Interviewer: Which surface of the target does this binder cover? The target is the C-terminal domain-containing protein annotated as microcin J25-processing protein McjB, from Marispirochaeta aestuarii, possibly shown here as one domain of the full protein. The binder is a minibinder of 64 residues.

Target sequence: MKVLLKLSIERFKKFFLLTSAEKYLFLSSWLWLSRVRKSLRKKPFKTVLSNVNKLAEKRKSVSNVKISADDISLAVERCSGIFHGNCDCLPKALAGRILFARYGYNTVLRIGAVRSSGSDFTAHAWLESDGKIVVGDIPGIKDFKLFEGIEGVLF
Starting binder sequence: NLKVLRRYNFYEGIVIFVAKFKDKLYLALVDVRDNEFVFASEKDAIEEDIKKIEKKVLEEVKKQ

A model of the two together, with the target as the first chain:
């Protein structure tokens, strides 16, 4: 039996053993991540950010189920699909903003860039809650220069 | 004096430009599908300089 088939069977079994709340979290994470990716392809960036912010506020604390921030973070990171690295950081942060709000968490979307060697730059998007990075943590993130006007323009 | 140093394709039609002007670095986020424009800059950036950078960055977009 191939290792890949065995791993697939084990993941399938784990899903069925999850509580109803955990199943909802994984399925809704997948759904919101997919919807955000589609929106980013089809709609202007400002419109997507505005809609995500409206959804997060409108749906704030609609669930009374206690889910830890770490479990929400894990669900969002695991549902990160075929695309990895910086290409997926923006959809993850946006989907996370909606999901964290559902369970009563406050979040702040960050977009920033850092100078590496010479004139090279790397850009990244992430989500913070209570001063902690909950989605999109990477090494050296403290050194990123934030887009200064994002809160003023986007909110 | 004003120079665009780097273009970074962040996500789909969202592009980040790095520009140097008056010994300061500026980051400009542009949605190339519309005219949305956002800045990140060093302390004490003036509006007049930001407008010049915006114009230059939009010219760079059109070169594509």
């Amino acid at each position: 039996m191939k290792v890949l088939l065995k791993l697939s069977i084990e993941r399938f079994k784990k899903f069925f053993l999850l509580t109803s709340a955990e199943k909802y979290l994984f399925l809704s994470s997948w759904l919101w991540l997919s919807r955000v990716r589609k929106s980013l392809r089809k709609k202007p960036f400002k419109t997507v950010l505005s809609n995500v912010n409206k959804l997060a506020e409108k749906r704030k604390s609609v669930s009374n189920v206690k889910i830890s921030a770490d479990d929400i973070s894990l669900a969002v990171e695991r549902c990160s699909g075929i695309f990895h690295g910086n290409c997926d950081c923006l959809p993850k942060a946006l989907a996370g903003r909606i999901l964290f709000a559902r369970y009563g968490y406050n979040t702040v979307l960050r977009i920033g860039a850092v100078r590496s060697s010479g004139s090279d730059f790397t850009a990244h998007a992430w989500l913070e809650s209570d001063g902690k990075i909950v989605v999109g943590d990477i090494p050296g993130i403290k050194d990123f220069k934030l887009f200064e006007g994002i809160e003023g323009v986007l909110f | 004096n004003l120079k665009v140093l780097r273009r970074y394709n962040f996500y789909e039609g969202i592009v980040i430009f790095v520009a140097k002007f008056k010994d300061k670095l500026y980051l400009a986020l542009v949605d190339v599908r519309d005219n949305e424009f956002v800045f990140a800059s060093e302390k004490d950036a003036i509006e007049e300089d930001i407008k010049k950078i915006e114009k230059k960055v939009l010219e760079e977009v059109k070169k594509q």

Designer: It covers a patch built from three parts of the target: a helix and the loop after it, around Leu40 to Lys46; neighboring strands that include Ala113, Arg115, Phe121 and Ala123; and a loop around Lys145 to Glu148. The patch mixes greasy side chains, such as Phe45, Phe121 and Phe147, with many positive charges. The binder lays its four strands against it. Everything here, structures and outcomes alike, comes from a prediction model; no assay has measured any of it.

Interviewer: The first substitution is aspartate 34 to tyrosine. What does the old residue do?

Designer: Asp34 sits in a binder loop and rests against the target's Pro44. The substitution is predicted to stabilize the complex by a large margin, so it is carried forward. Tyr34 keeps Pro44, adds contact with the target's Lys43, and its side chain hydrogen-bonds to the backbone of Lys42. A likely reason is that a large aromatic ring with a polar hydroxyl offers more to a proline and lysines than a short acid does.

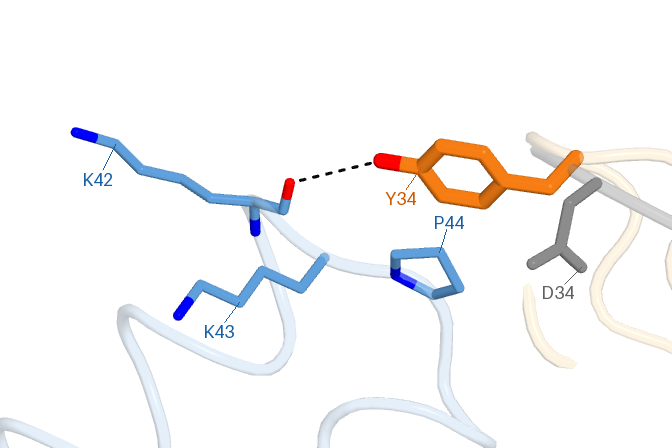
Aspartate 34 (gray) to tyrosine (orange), with the target's Lys42, Lys43 and Pro44 in blue. Only one of the repeated predictions is pictured each time, with dashes for its possible hydrogen bonds; a bond that most other predictions lack is treated as absent in the text.

Interviewer: With Tyr34 in the parent sequence, the next substitution is phenylalanine 37 to leucine.

Designer: Phe37 is on the binder's fourth strand, and its backbone hydrogen-bonds to the target's Lys46. The swap is computed to be unfavorable, and Phe37 stays. Leu37 keeps that backbone bond, and the binder's Leu29 even picks up the target's Ile111. The contacts don't explain the loss.

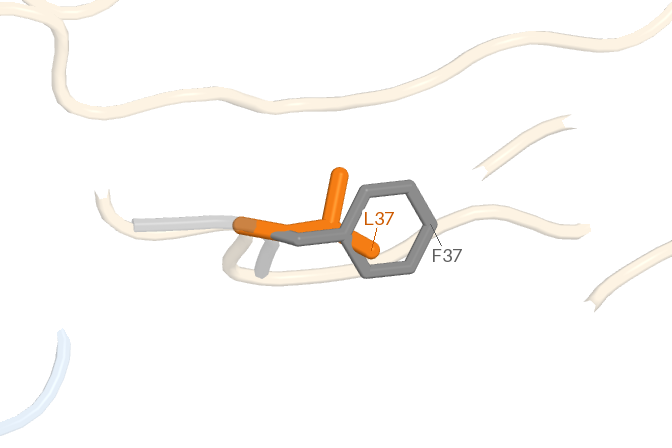
Phenylalanine 37 to leucine; no target residue is close enough to be drawn.

Interviewer: Now three at once: tyrosine 8 to phenylalanine, leucine 25 to glutamate, and alanine 40 to valine.

Designer: In the parent sequence, Tyr8 touches the target's Phe121 and Ala123, Leu25 has only a glancing contact with Lys145, and Ala40 pairs backbone to backbone with Glu148. Together the changes are computed to be favorable, and all three are carried forward. Phe8 keeps Phe121 but loses Ala123. Glu25 forms a salt bridge with the target's Arg115, and its backbone bonds to Lys145. Val40 keeps its pairing. An acid facing an arginine is a plausible help, but this design can't say which of the three matters.

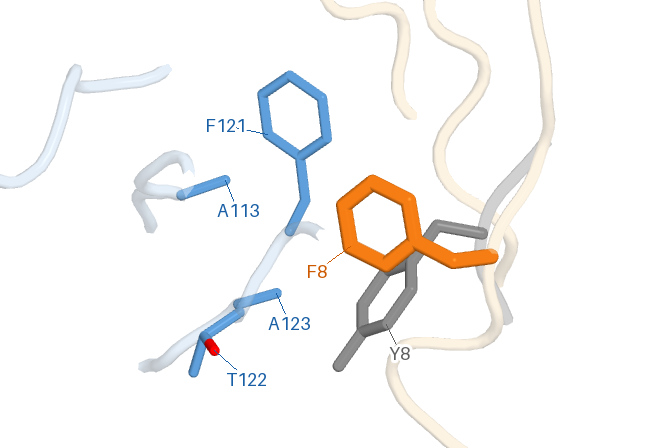
Tyrosine 8 to phenylalanine, with the target's Ala113, Phe121, Thr122 and Ala123.

Interviewer: Then glutamate 25 to proline tests that position alone.

Designer: It removes the salt bridge to Arg115 and the backbone bond to Lys145. Even so, the design is computed to be neutral, and the parent sequence keeps Glu25. Pro25 only grazes Lys145, while elsewhere Leu27 loses Phe121 and Glu36 loses its bond to the backbone of Lys46. The inference is that the charge pair at 25 adds little to the predicted binding.

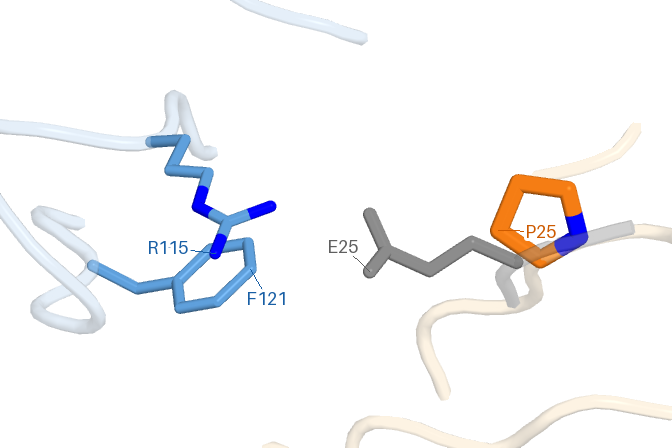
Glutamate 25 to proline, with the target's Arg115 and Phe121.

Interviewer: Next is a pair, leucine 29 to glycine with phenylalanine 39 to tryptophan. What do the old residues hold?

Designer: Leu29 packs against the target's Phe45 and Phe147. Phe39 reaches Leu49, Phe147, Gly149, Ile150 and Val153. The pair is predicted to destabilize the complex, and neither change is kept. Gly29 has no lasting contact with the target, whereas Trp39 touches Phe45, Ile111, Phe147 and Ile150. Glu36 also loses its bond to Lys46. Glycine's missing side chain may be the cost, though the two changes aren't separated.

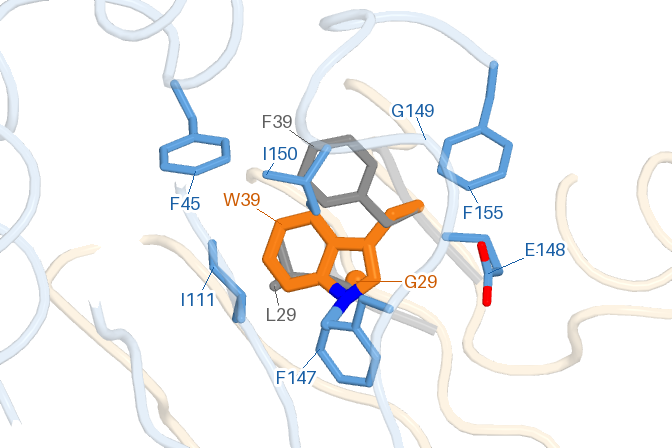
Leucine 29 to glycine and phenylalanine 39 to tryptophan, with target residues including Phe45, Ile111, Phe147 and Ile150.

Interviewer: What about aspartate 31 to serine?

Designer: The side chain of Asp31 hydrogen-bonds to the backbone of the target's Phe45 and rests against that residue. Replacing it is predicted to make no real difference, so the parent sequence stands. Ser31 hardly meets Phe45, but Tyr34 gains a bond to the backbone of Lys43 and Glu36 one to the backbone of Phe45, while Arg33 drops its bond to Lys43. Those exchanges may roughly cancel.

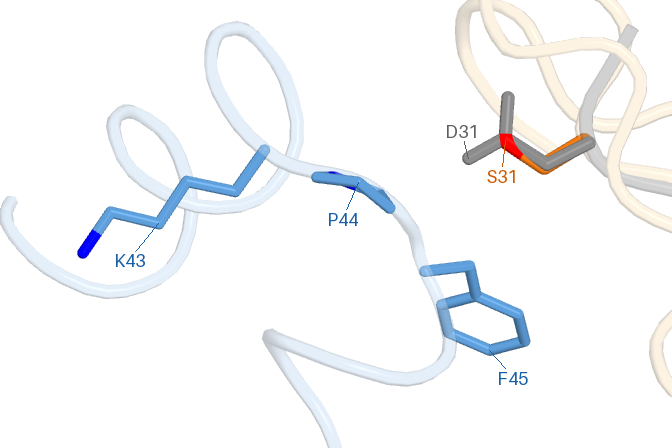
Aspartate 31 to serine, with the target's Lys43, Pro44 and Phe45.

Interviewer: Another triple: glutamate 25 to leucine, arginine 33 to glycine, and valine 40 to alanine.

Designer: Glu25 again holds Arg115 and Lys145, and Val40 pairs with the backbone of Glu148. Arg33 sits in a loop, its side chain bonded to the backbone of the target's Leu40, Arg41 and Lys43. This design is predicted to destabilize the complex severely, and nothing is carried forward. Leu25 just brushes Lys145, Gly33 holds nothing steadily, and Ala40 is left with a faint contact to Glu148. Bonds by Arg6, Glu36 and Phe39 also thin out, though Leu27 gains Lys145. Losing the arginine's hydrogen bonds is a reasonable suspect, but it is never tested alone.

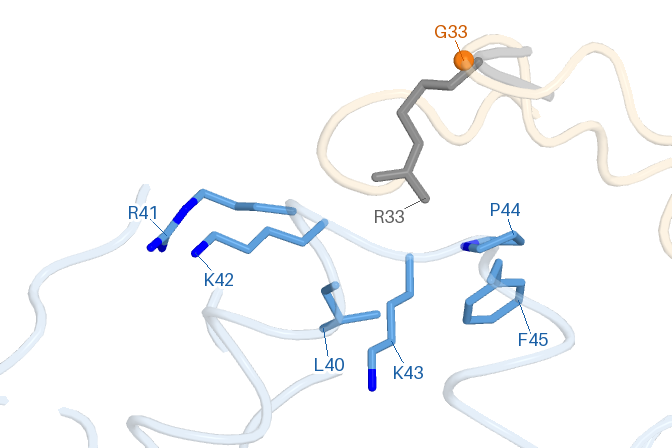
Arginine 33 to glycine, with target residues including Leu40, Arg41, Lys43 and Phe45.

Interviewer: Arginine 6 to lysine, valine 18 to aspartate and leucine 27 to isoleucine come next, together.

Designer: Arg6 bonds to the backbone of the target's Ser119 and forms a salt bridge with Asp120. Val18 lies on Phe121, and Leu27 on Phe121 and Phe147. The trio is computed to be strongly unfavorable and is dropped. Lys6 still bonds to Ser119 but loses the salt bridge; Ile27 keeps both phenylalanines. Asp18 gains a salt bridge with Arg115, yet still lies against Phe121. Putting a charge against that greasy ring is a likely problem, though the blame can't be assigned from this design.

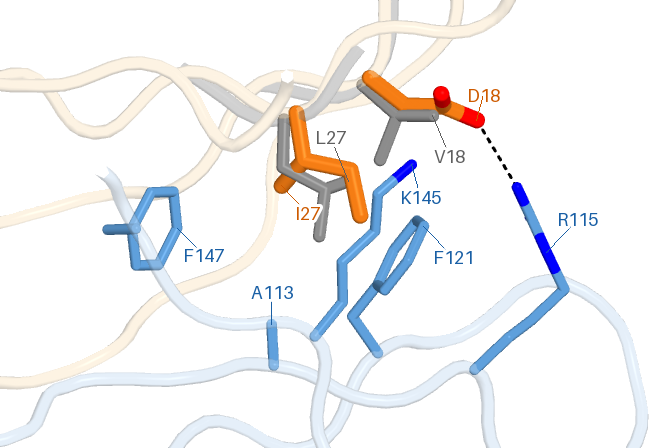
Valine 18 to aspartate and leucine 27 to isoleucine, with target residues including Arg115, Phe121 and Phe147.

Interviewer: Position 27 comes up again, as leucine 27 to phenylalanine, paired with phenylalanine 39 to glycine.

Designer: Leu27 touches Phe121 and Phe147, while Phe39 spreads over Leu49, Phe147, Gly149, Ile150 and Val153. The pair is predicted to stabilize the complex, and both changes enter the parent sequence. Phe27 now reaches the target's Ala113, Val114, Phe121, Lys145 and Phe147. Gly39 keeps only a trace of contact with Phe147, and Phe8 gains Thr122. The larger aromatic at 27 fits a greasy surface and may outweigh what 39 gives up, but the two arrive together.

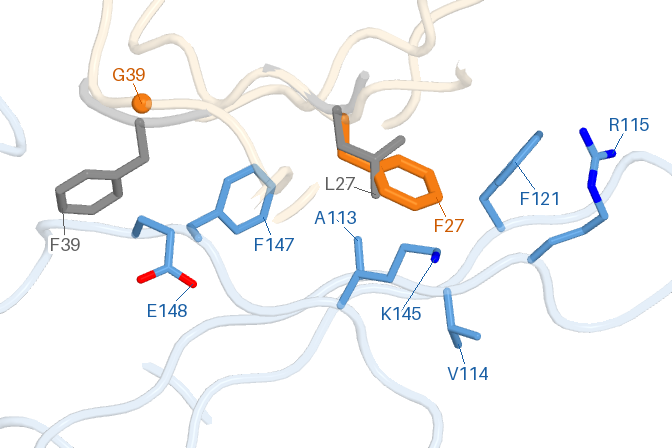
Leucine 27 to phenylalanine and phenylalanine 39 to glycine, with target residues including Ala113, Phe121, Lys145 and Phe147.

Interviewer: Now arginine 6 to lysine by itself.

Designer: Arg6's side chain bonds to the backbone of Ser119 and lies against Phe121. The change is computed to be neutral, and arginine remains. Lys6 makes the same contacts, which fits one long, positive side chain standing in for another.

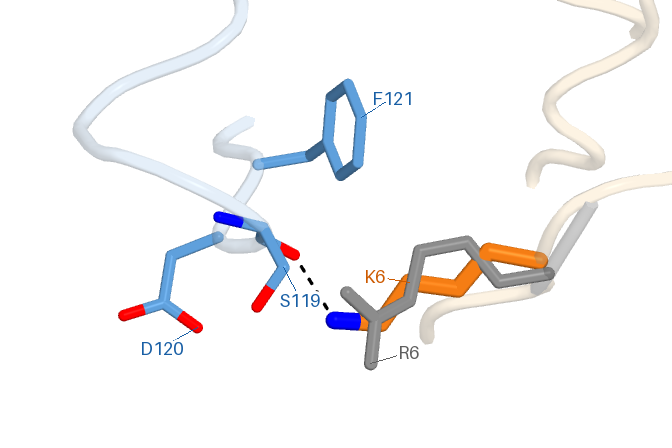
Arginine 6 to lysine, with the target's Ser119, Asp120 and Phe121.

Interviewer: And isoleucine 16 to valine with lysine 51 to arginine?

Designer: Ile16 packs on the target's Phe147; Lys51, on the binder's helix, has no lasting contact. The prediction barely moves, and the parent sequence is unchanged. Val16 still meets Phe147, Arg51 still meets nothing, and Phe10 gains Cys89. Both swaps preserve the character of the side chain, which probably explains the calm.

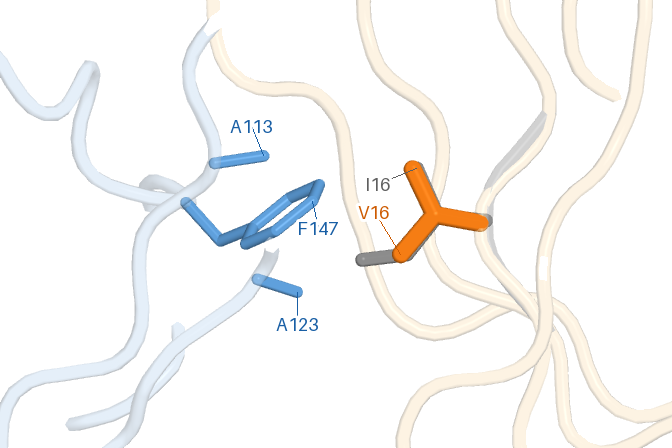
Isoleucine 16 to valine, with the target's Ala113, Ala123 and Phe147.

Interviewer: Serine 41 to threonine, alongside glutamate 47 to glutamine.

Designer: Ser41 touches the target's Lys145 and Phe147 from a loop, and Glu47 is on the helix, away from the target. This design is computed to be about as favorable as its parent, which is kept. Thr41 adds Leu146, while Phe27 loses Lys145. One extra methyl group seems too small to matter here.

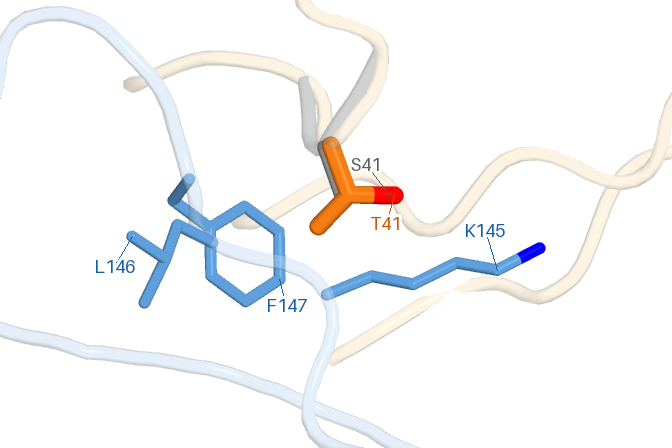
Serine 41 to threonine, with the target's Lys145, Leu146 and Phe147.

Interviewer: Three more together: phenylalanine 27 to arginine, alanine 28 to glutamate and aspartate 31 to glycine.

Designer: Phe27 has its broad contact from Ala113 to Phe147, Ala28 grazes Phe147, and Asp31 holds the backbone of Phe45. The combination is predicted to destabilize the complex drastically, and it is rejected. The model no longer places the binder reliably, so no new contacts can be read. A positive charge replacing an aromatic ring, close to the target's Lys145, is a plausible cause, but the three changes are not separated.

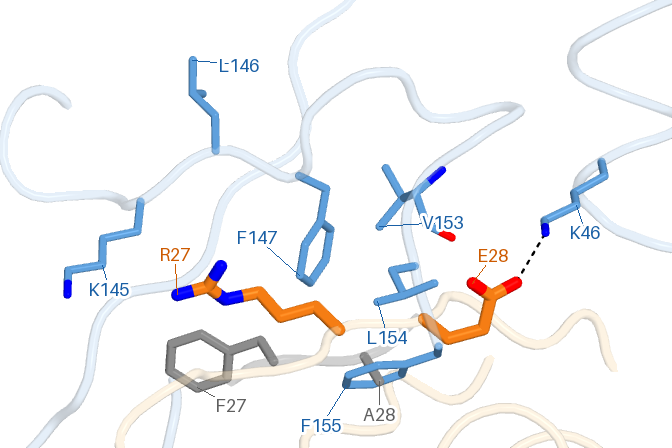
Phenylalanine 27 to arginine and alanine 28 to glutamate, with target residues including Lys145, Leu146 and Phe147.

Interviewer: Leucine 29 to phenylalanine, with glycine 39 to alanine?

Designer: Leu29 rests on Phe45 and Phe147, and Gly39 scarcely meets Phe147. The outcome is computed to be level with the parent sequence, which stays. Phe29 adds Ile111, Ala39 touches Phe147 and Ile150, and Phe10 and Tyr11 gain Cys89 and Cys87. Why this added contact brings no predicted gain is unclear.

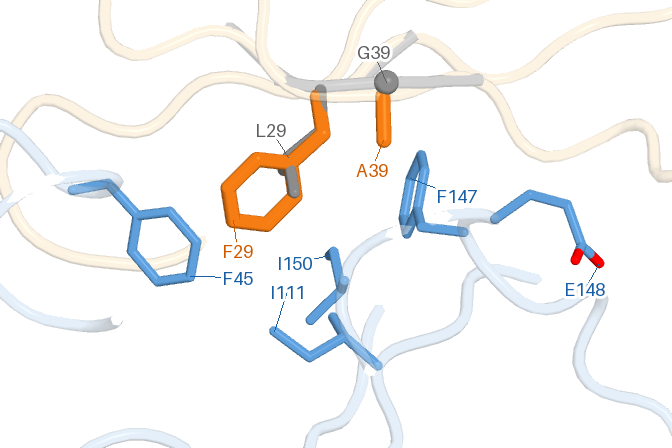
Leucine 29 to phenylalanine and glycine 39 to alanine, with target residues including Phe45, Ile111, Phe147 and Ile150.

Interviewer: Arginine 6 to lysine returns, now with serine 41 to threonine.

Designer: The old residues hold Ser119 and Phe121 at one end, Lys145 and Phe147 at the other. Together the changes are predicted to be neutral and are not adopted. Lys6 repeats arginine's contacts, and Thr41 again adds Leu146. Both are mild swaps that keep the local chemistry.

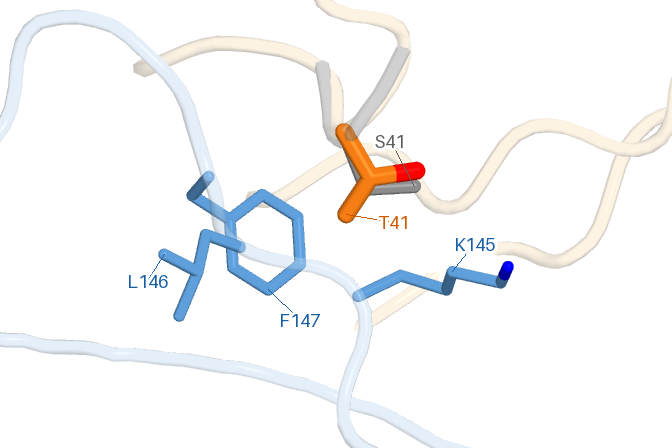
Serine 41 to threonine, with the target's Lys145, Leu146 and Phe147.

Interviewer: Serine 41 to threonine once more, this time with glutamate 42 to alanine.

Designer: Ser41 is as before, and Glu42 lightly meets Leu146 and Glu148. Again the computed stability hardly shifts, and the parent sequence holds. Thr41 gains Leu146, and Ala42 keeps a faint touch on Glu148. Glu42 has little contact to lose, which fits.

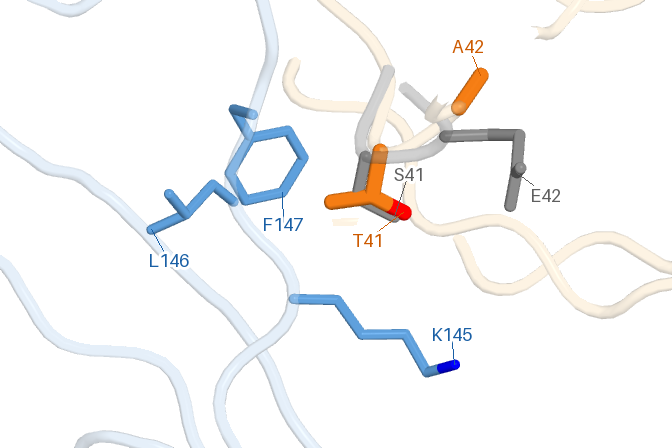
Serine 41 to threonine and glutamate 42 to alanine, with the target's Lys145, Leu146 and Phe147.

Interviewer: Alanine 19 to valine?

Designer: Ala19, on the second strand, has no steady contact with the target. The substitution is computed to be neither favorable nor unfavorable, and alanine stays. Val19 makes no contact either, so a small change away from the interface probably has little to act on.

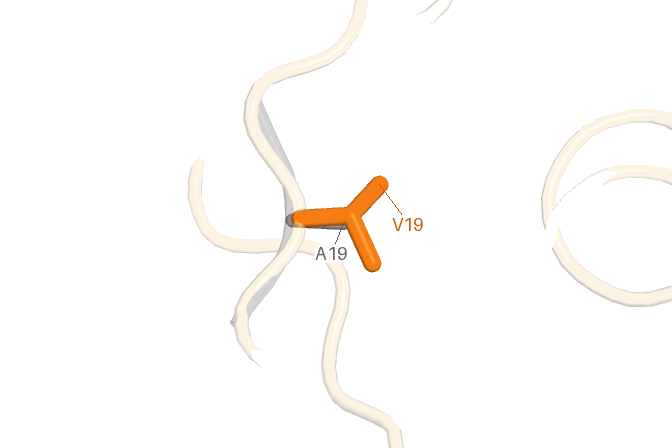
Alanine 19 to valine; no target residue is close enough to be drawn.

Interviewer: Arginine 6 to lysine with glutamate 47 to glutamine.

Designer: Arg6 holds Ser119 and Phe121; Glu47 holds nothing on the target. The pair is predicted to leave the complex about as stable as before, and it is not taken up. Lys6 keeps both contacts and Gln47 makes none, in line with a conserved charge at 6 and an idle position at 47.

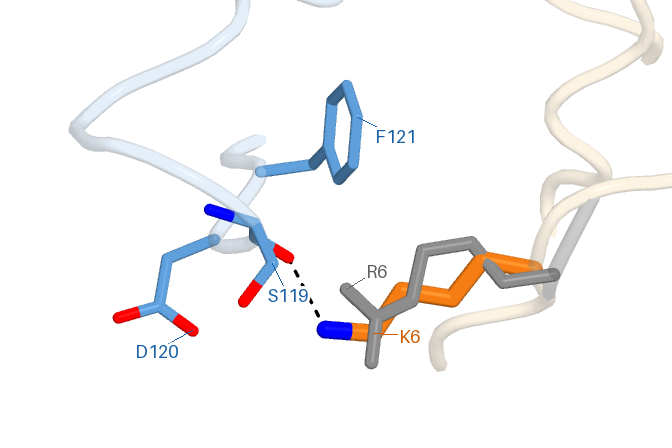
Arginine 6 to lysine, with the target's Ser119, Asp120 and Phe121.

Interviewer: Phenylalanine 27 to leucine, with tyrosine 34 to aspartate.

Designer: Phe27 covers Ala113, Val114, Phe121, Lys145 and Phe147, while Tyr34 bonds to the backbone of Lys42 and packs on Lys43 and Pro44. The double change is computed to be highly unfavorable, and the parent sequence survives. Leu27 keeps just Phe121 and Phe147, and Asp34 just Pro44. Phe10 gains Cys89, but Arg6 loses Phe121 and Phe8 loses Thr122. Less aromatic surface at both places is the likely reason, with the shares unknown.

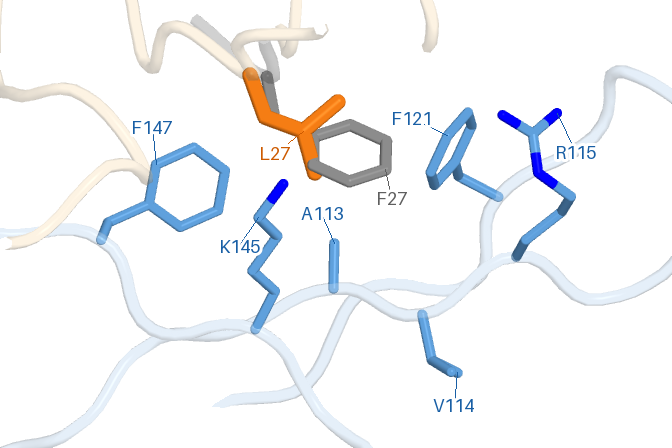
Phenylalanine 27 to leucine, with target residues including Ala113, Val114, Phe121, Lys145 and Phe147.

Interviewer: Which design ends up best?

Designer: The one that introduced Phe27 and Gly39, on top of Tyr34, Phe8, Glu25 and Val40. It is predicted to be far more stable in complex than the starting design.

Final binder sequence: NLKVLRRFNFYEGIVIFVAKFKDKEYFALVDVRYNEFVGVSEKDAIEEDIKKIEKKVLEEVKKQ

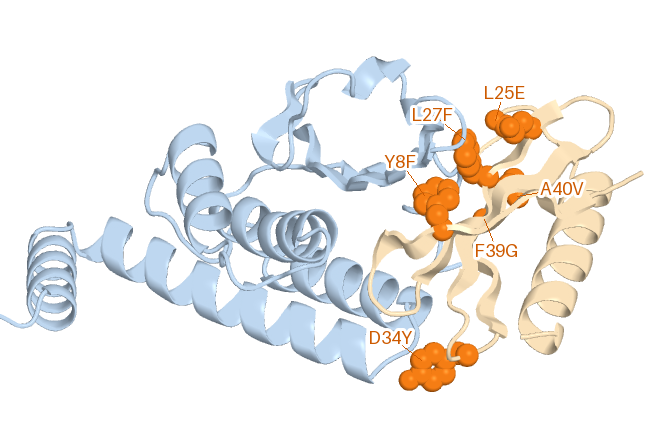
The whole final complex, with the target in pale blue, the binder in pale orange, and the side chains that differ from the start as orange spheres.

Interviewer: So what does this target want from a binder?

Designer: The predictions favor an aromatic residue with a polar group at 34, against the target's Lys42, Lys43 and Pro44; tyrosine over aspartate is the clearest single result. They also favor a large aromatic at 27, over Phe121 and Phe147, though every change there came with others. Phenylalanine is preferred to leucine at 37, for reasons the contacts don't show.

Around these, keep greasy side chains at 16, 18 and 29. Valine serves at 16 and phenylalanine at 29, while the designs with aspartate at 18 or glycine at 29 did poorly in combination. Keep Arg33, whose side chain grips the backbone of the target's helix and the loop after it; its loss was only seen within a failed triple. Position 6 wants a long positive side chain, and lysine does as well as arginine.

Some positions are forgiving. Serine can replace Asp31, proline can replace Glu25, and 39 can be glycine or alanine. Mild changes at 19, 41, 42, 47 and 51 hardly register. The main things to avoid are charges placed against the target's phenylalanines and lost side chains where the binder grips, with the caution that most of those failures came from combined changes.